# A nanobody against a barstar family protein, mutation by mutation

The surface this nanobody covers on its target, a barstar family protein from Pseudomonadota, combines helices, strands and neighbouring loops. It presents a mixture of nonpolar and charged side chains. Nothing here is measured: the structures and all effects on binding are computational predictions.

Target sequence: MIDAIEAKGIAEECRRSGWLVIVLSEKIASKNQFFDAVRDNCPLDPPLQSNRSWDALADSLWSGLDEVDNERIVIFWPDSDRMVAAEPDAYAIATDIFEDLCASLADSNVTASRAKILLVFKIKN

Starting nanobody: ELQLVESGGGLVQAGGSLTVSCAASGFTSNTIFMHWSRQAPGKERELVATIFFDGGIFYADTVKGRFTISRDNAKNTLYLQMNSLKPEDTAMYYCARLTERGLAEIYWGQGTQVTVSG

In silico complex, binder last:
């Protein structure tokens, strides 16, 4: 985890350098809110029709991230402690999805375009 | 045990130069990024410079053109060359390292004091 001051500094430097910077909504505490945050802030292909399927979210987000021109992408996940406390199983699934995305986008044998660097920061308040 | 140890701090006159270094040990995977931050007494911590795994480098506007970040992967060591030092550069300088995969965990050193007088 990183603190909010570090997150702000890293985000500003990444924006200047042409990274795609994605900041998820604050105060995510549930699966439903996580889906809404991803829908509101991330590239998705196809768009999500519901908040039910983790596999649909993972696939849609992978395709959306693969399709952007940016080779470097950073996602900031603020205040994840609320979701750990309220819905630990959903938090674990969301975490696994981000880990799998970081690995698969970096694999040039998997991506339709060039391999990408995806970083995901959990922000500690 | 994972460790980051900063060294090379000290007292230097305004206009002078100093290099600080950060030795990493116990890390078993590739570094995604390393950075230098600084904190003066009573001030918020400020990001100074970052070096990414792919060689991308970023500097805070307050140090751009004066400071150079570099790394020696063989020695697992991060450097910050500081030129044209000013009294406002006086701070505790911390190195940090992001390990492994994209779910970022960041590790901090204990810091090294840089004091610029005059």
């Amino acid at each position: 985890m990183i603190d909010a001051i570090e997150a702000k500094g890293i985000a500003e430097e990444c924006r200047r350098s042409g990274w795609l910077v994605i900041v998820l909504s604050e105060k995510i505490a549930s699966k439903n809110q996580f889906f809404d945050a991803v829908r509101d802030n991330c590239p998705l292909d196809p768009p999500l029709q519901s908040n039910r399927s983790w596999d649909a979210l993972a696939d849609s987000l992978w395709s959306g991230l693969d399709e952007v021109d940016n080779e470097r992408i950073v996602i900031f996940w603020p205040d994840s402690d609320r979701m750990v406390a309220a819905e630990p199983d959903a938090y674990a699934i969301a975490t696994d999805i981000f880990e799998d995305l970081c690995a698969s986008l970096a694999d040039s044998n998997v991506t339709a375009s060039r391999a990408k660097i995806l970083l995901v920061f959990k922000i500690k308040n | 045990e994972l460790q980051l140890v900063e060294s090379g701090g000290g007292l230097v006159q305004a206009g002078g130069s100093l290099t600080v270094s950060c030795a990493a040990s116990g890390f078993t995977s590739n570094t995604i990024f390393m950075h230098w931050s600084r904190q003066a007494p009573g001030k918020e911590r400020e990001l100074v410079a970052t070096i990414f795994f792919d060689g991308g480098i970023f500097y805070a506007d307050t140090v751009k053109g004066r400071f150079t970040i570099s790394r020696d992967n063989a020695k697992n060591t991060l450097y910050l060359q500081m030129n044209s030092l000013k009294p406002e550069d006086t701070a505790m300088y911390y190195c940090a390292r992001l390990t492994e995969r994209g779910l970022a965990e960041i590790y901090w050193g204990q810091g090294t004091q840089v004091t610029v007088s005059g």

Numbering is sequential along each chain rather than by an antibody scheme. Each mutant is made from the best design so far and compared with it.

## F to M at position 58

Introducing methionine in place of F58 is predicted to leave the binder's affinity about the same. In CDR2, the phenylalanine rests against target E13, and methionine does likewise, so this contact does not seem to need a ring. The starting design stays.

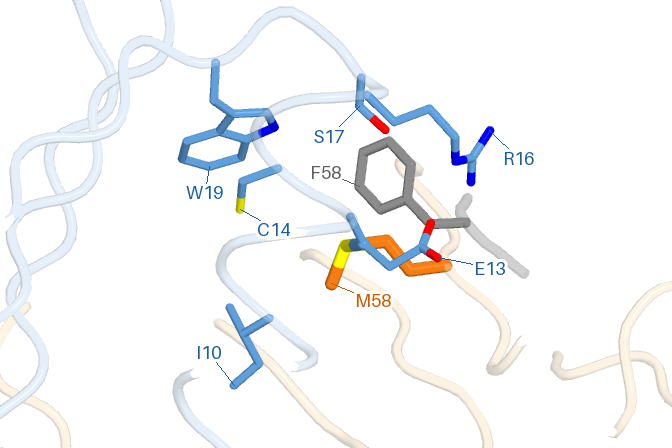
F to M at position 58, with the old side chain gray, the new one orange, and target I10, E13, C14, R16, S17 and W19 blue. These views use one predicted model apiece and draw its polar contacts as dashes; the text counts only contacts that most of the models share.

## A to L at position 104

Predicted binding strength with leucine at 104 is lower than for the best design so far. The CDR3 alanine touches target F121 and forms a backbone hydrogen bond with target V120, on a strand. With leucine, no reliable binding arrangement emerges. Backbones this close together may leave little room for a long, branched side chain. Alanine stays.

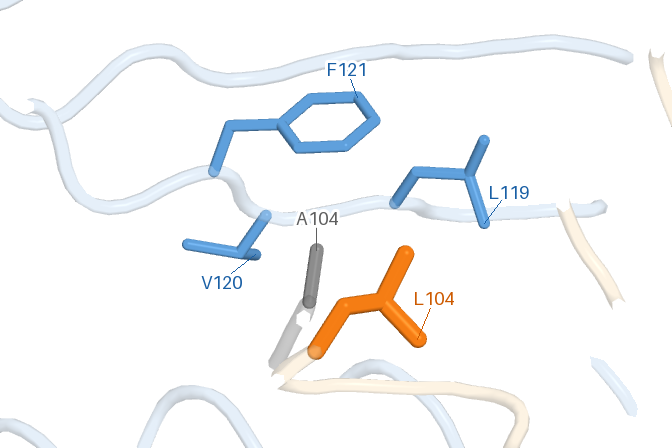
A to L at position 104, beside target L119, V120 and F121.

## F to Y at position 53

Given tyrosine at 53, the mutant is expected to bind about as well as the best design so far. Either ring at this CDR2 position lies against target I117, and the added hydroxyl finds no evident partner. Phenylalanine is retained.

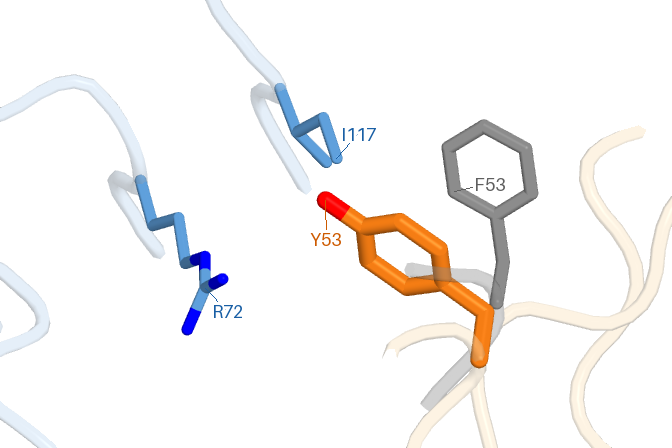
F to Y at position 53, beside target R72 and I117.

## E to K at position 100

The mutant with lysine at 100 is predicted to bind more tightly than the best design so far. The CDR3 glutamate has no lasting contact with the target. Lysine leans on target C102 and hydrogen bonds to the backbone of target C102 and L118. Its amino group can donate to backbone carbonyls, which a carboxylate cannot, and this may explain the gain.

Elsewhere, binder F52 meets target S17 and binder W108 hydrogen bonds to target E6, while binder R45 loses its salt bridge with target D3. K100 is carried forward.

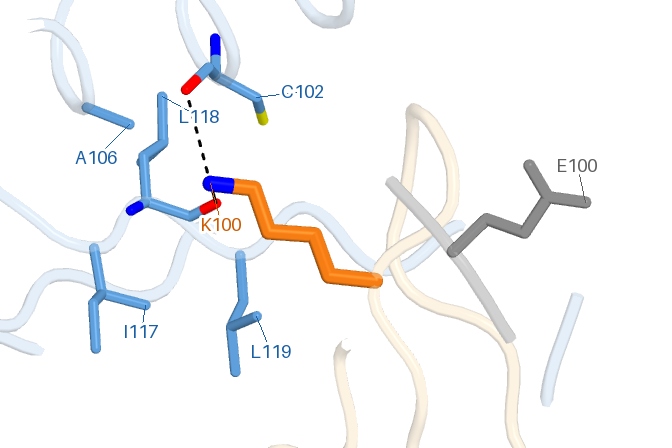
E to K at position 100, beside target C102, A106, I117, L118 and L119.

## A to P at position 104

Introducing proline at 104 lowers the predicted affinity. The alanine now sits against target L119 and F121 and keeps its backbone bond to target V120, whereas the proline mutant cannot be placed with confidence. Proline lacks an amide hydrogen and restricts the backbone, so it plausibly disturbs this pairing in the present loop. The mutation is dropped.

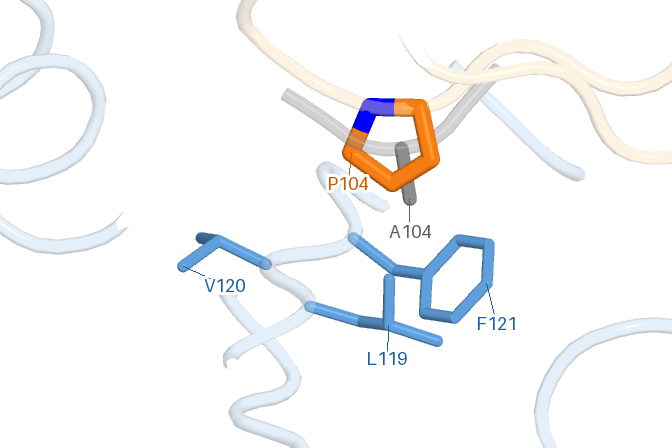
A to P at position 104, beside target L119, V120 and F121.

## A to L at position 104, in the K100 design

Computed binding strength with leucine at 104 is far lower than for the best design so far. Alanine's close fit along target L119, V120 and F121 gives way to an uncertain placement. Crowding is again a reasonable guess, and binder K100 does not compensate. Alanine stays.

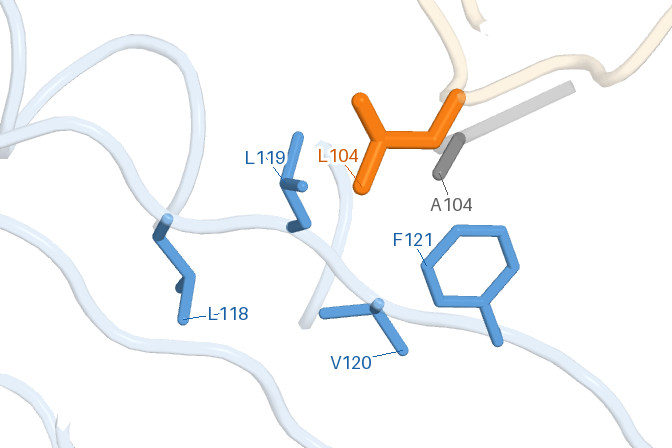
A to L at position 104, laid onto the earlier design's pose beside target L118, L119, V120 and F121.

## F to Y at position 33

Given tyrosine at 33, the mutant is expected to fall short of the best design so far in binding. The CDR1 phenylalanine contacts target I10, while the mutant has no dependable pose to inspect. Tyrosine is longer and more polar, and its hydroxyl may be awkward beside a hydrocarbon side chain. The mutation is not kept.

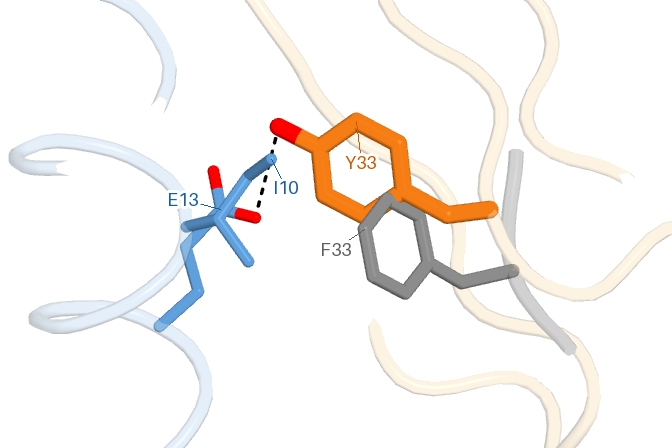
F to Y at position 33, beside target I10 and E13.

## L to M at position 98

The mutant with methionine at 98 is predicted to bind less tightly than the best design so far. The CDR3 leucine covers target L119 and F121, a nonpolar stretch of strand. The mutant's placement is too uncertain to assign contacts. Methionine is also nonpolar, but its flexible, unbranched chain may cost more to hold still. Leucine remains.

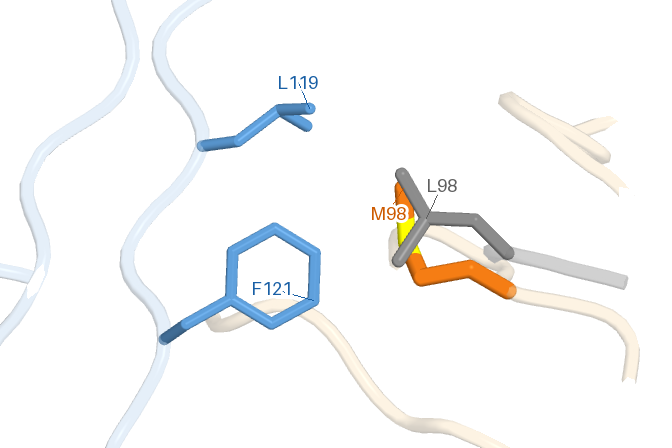
L to M at position 98, beside target L119 and F121.

## F to H at position 58

Introducing histidine at 58 keeps the modelled affinity roughly level. Phenylalanine here touches target E13, R16 and S17 along a helix. Histidine keeps the R16 and S17 contacts and adds a hydrogen bond to S17. However, binder T50 loses contact with target E13, and binder K100 loses its bond to the target L118 backbone. The gains and losses may cancel, and F58 stays.

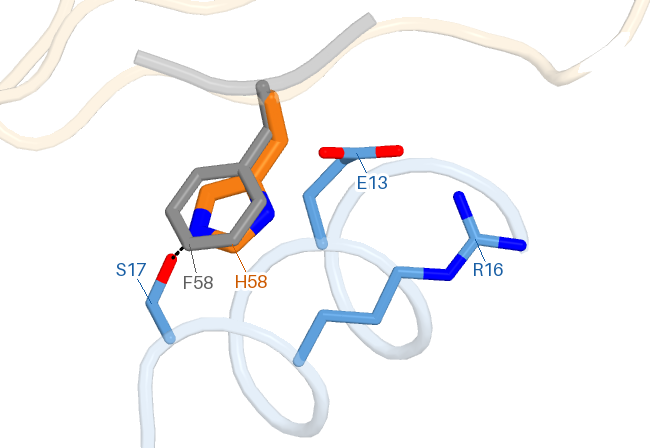
F to H at position 58, beside target E13, R16 and S17.

## L to I at position 98

Predicted binding strength with isoleucine at 98 is higher than for the best design so far. Leucine touches target L119 and F121, but isoleucine touches only F121. Binder F33 also shifts from target I10 to E13, which binder F58 leaves. These contacts do not readily explain the gain. Isoleucine branches at the beta carbon, next to the backbone, and may steady the base of CDR3. I98 is carried forward.

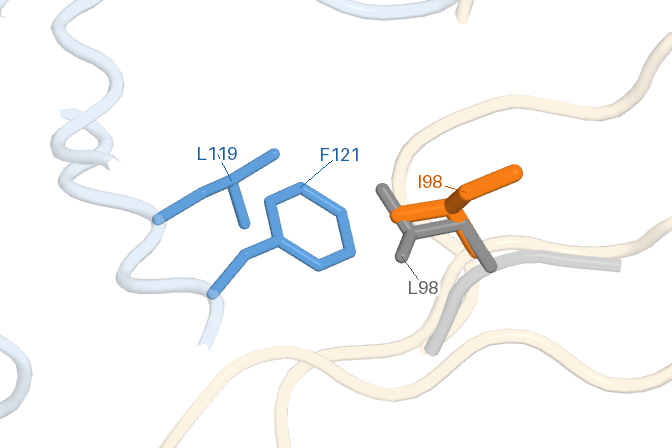
L to I at position 98, beside target L119 and F121.

## F to I at position 33

Given isoleucine at 33, the mutant is expected to surpass the best design so far in binding. Phenylalanine lies against target E13 and L119, whereas isoleucine only grazes target I10 and L119.

The smaller side chain may let the rest of the binder settle differently. Binder H35 gains a hydrogen bond to target E6, binder E44 meets target I5, and binder R45 regains its salt bridge with target D3. In exchange, binder L47 and F52 lose contact with target E13 and S17 respectively, and binder W108 loses its hydrogen bond to target E6. I33 is carried forward.

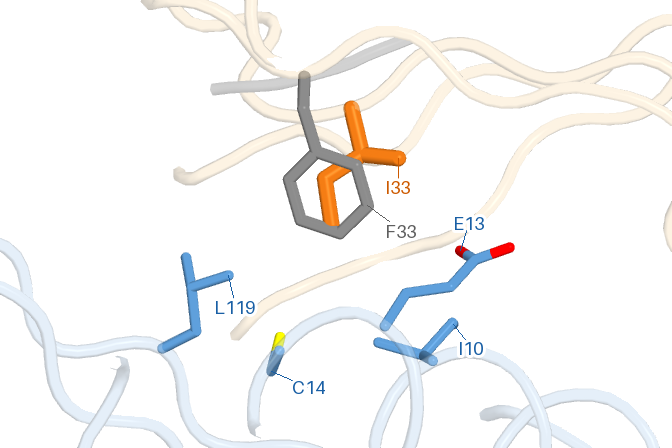
F to I at position 33, beside target I10, E13, C14 and L119.

## T to V at position 99

The mutant with valine at 99 is computed to bind more tightly than the best design so far. Neither residue at this CDR3 position consistently touches the target, so the effect is presumably indirect. Valine keeps threonine's shape but replaces a hydroxyl with a methyl, which might alter how the loop sits.

Binder I33 and H35 now nestle against target I10 and E6 respectively. Binder K100 loses a contact with target I117, and binder K64 approaches target R16, a potentially repulsive pairing of positive charges. V99 is carried forward.

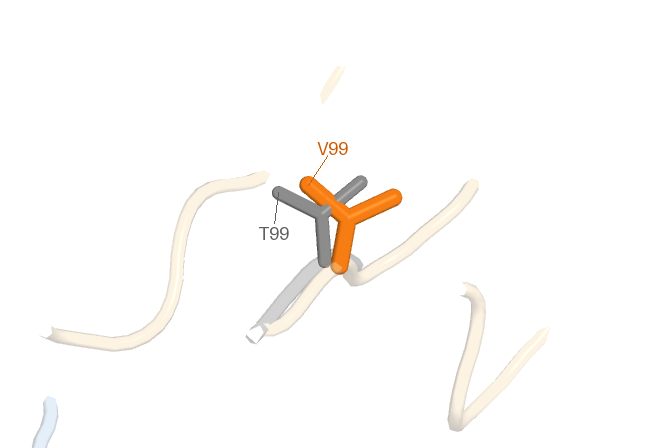
T to V at position 99, with no target residue close enough to be drawn.

## I to V at position 32

Introducing valine at 32 sharply lowers the predicted affinity. The CDR1 isoleucine spans target W19 and L119, but valine, one carbon shorter, reaches only L119. Binder I33 also loses target I10. Although binder K64 moves away from target R16, the lost nonpolar packing seems to matter much more. I32 stays.

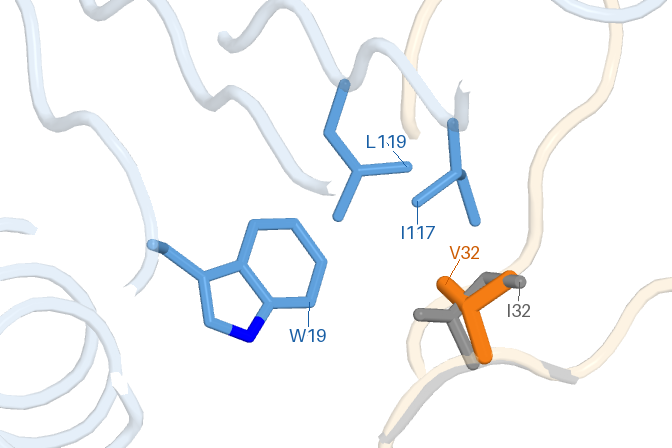
I to V at position 32, beside target W19, I117 and L119.

## A to P at position 104 and I to A at position 106

With proline at 104 and alanine at 106, predicted binding strength is higher than for the best design so far. Before, binder A104 touches target L119 and F121 and pairs with the target V120 backbone, while binder I106 touches target I2 and E6. Afterwards, both CDR3 positions form backbone hydrogen bonds with target M1. The proline still touches target F121, and the new alanine still touches target I2.

Binder I32 trades target W19 for F121, and binder F53 trades target R72 for W19. Binder R45 meets target I5 and loses a salt bridge with target E6.

Proline alone fares worse in an earlier design, but here the loop has a different backbone partner. The smaller residue at 106 may permit this, though other positions have also changed since then, and neither mutation can be credited alone. Both are carried forward.

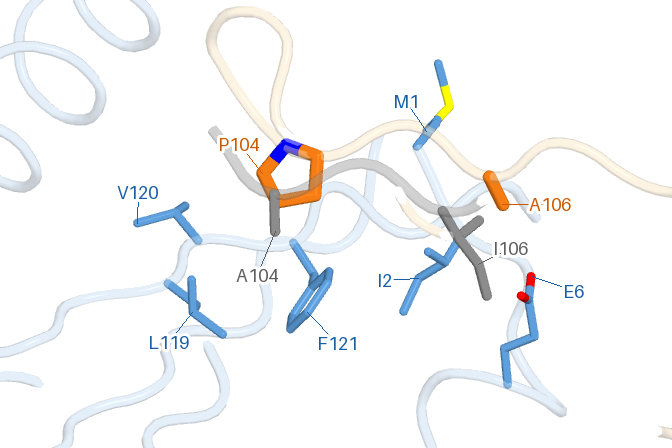
A to P at position 104 and I to A at position 106, beside target M1, I2, E6, L119, V120 and F121.

## I to L at position 98

Given leucine back at 98, the mutant is expected to bind less well than the best design so far. Both isomers touch target I2 and F121. With leucine, however, binder P104 and A106 lose their backbone bonds to target M1, and binder I32 leaves target F121. This fits the idea that beta branching at 98 supports the loop's shape. I98 stays.

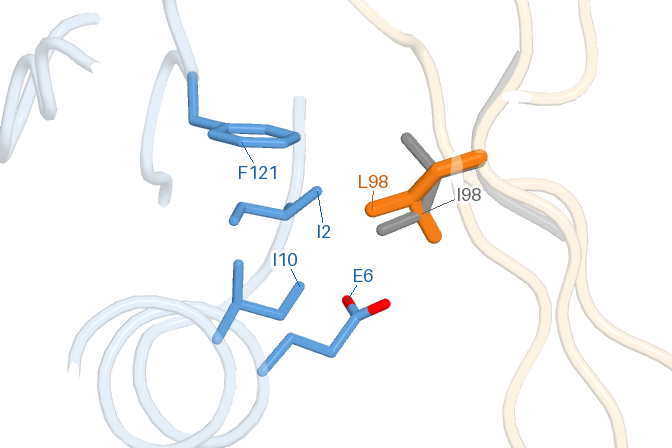
I to L at position 98, beside target I2, E6, I10 and F121.

## I to G at position 32 and F to N at position 53

The mutant with glycine at 32 and asparagine at 53 is predicted to bind far less tightly than the best design so far. Binder I32 covers target L119 and F121, and binder F53 covers target W19 and I117. Neither replacement holds a steady contact.

Binder I33, D54 and A106 also lose their packing against target I10, R72 and I2 respectively, while binder F52 gains target I10 and binder F58 gains target R16. Uncovering the nonpolar patch probably explains the drop, though each mutation's share is unknown. Neither is kept.

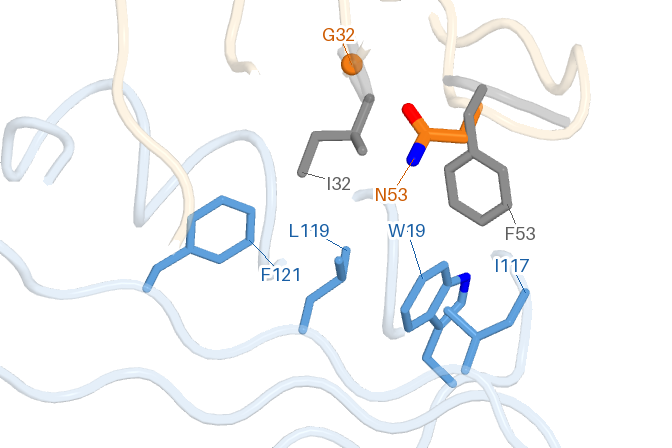
I to G at position 32 and F to N at position 53, beside target W19, I117, L119 and F121.

## The resulting design

The best design overall carries F to I at position 33, L to I at 98, T to V at 99, E to K at 100, A to P at 104 and I to A at 106. It is predicted to bind far better than the starting nanobody, and its interface is modelled with confidence.

Final sequence: ELQLVESGGGLVQAGGSLTVSCAASGFTSNTIIMHWSRQAPGKERELVATIFFDGGIFYADTVKGRFTISRDNAKNTLYLQMNSLKPEDTAMYYCARIVKRGLPEAYWGQGTQVTVSG

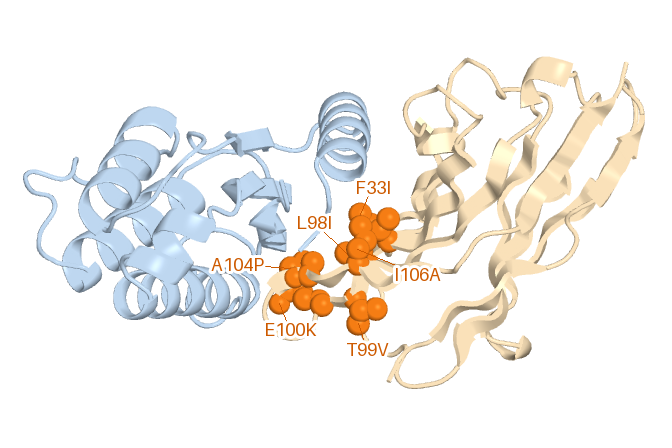
The whole final complex, with the target pale blue, the binder pale orange, and side chains that differ from the start as orange spheres.

## What this target wants from a binder

The predictions favor nonpolar cover over target I2, I10, W19, I117, L119 and F121. The binder supplies it with isoleucines at 32, 33 and 98 and an aromatic ring at 53, where phenylalanine and tyrosine fare alike. Reach appears to matter at 32, modest size at 33 and beta branching at 98.

In CDR3, they also favor valine at 99, lysine at 100 beside target C102, and proline at 104 together with alanine at 106, pairing with the backbone of target M1. Binder position 58 is tolerant, accepting phenylalanine, methionine or histidine.

Other contacts in the final model are untested by mutation. Binder L103 lies among target T95, F98, E99, V120 and K122, and binder F52 meets target E13, C14 and W19. Binder R45 and D54 form salt bridges with target D3 and R72 respectively.

The predictions argue against shortening binder residue 32, stripping the nonpolar side chains from 32 and 53 together, tyrosine at 33, and methionine or leucine at 98. At 104, they disfavor leucine, and they support proline only in the company of alanine at 106.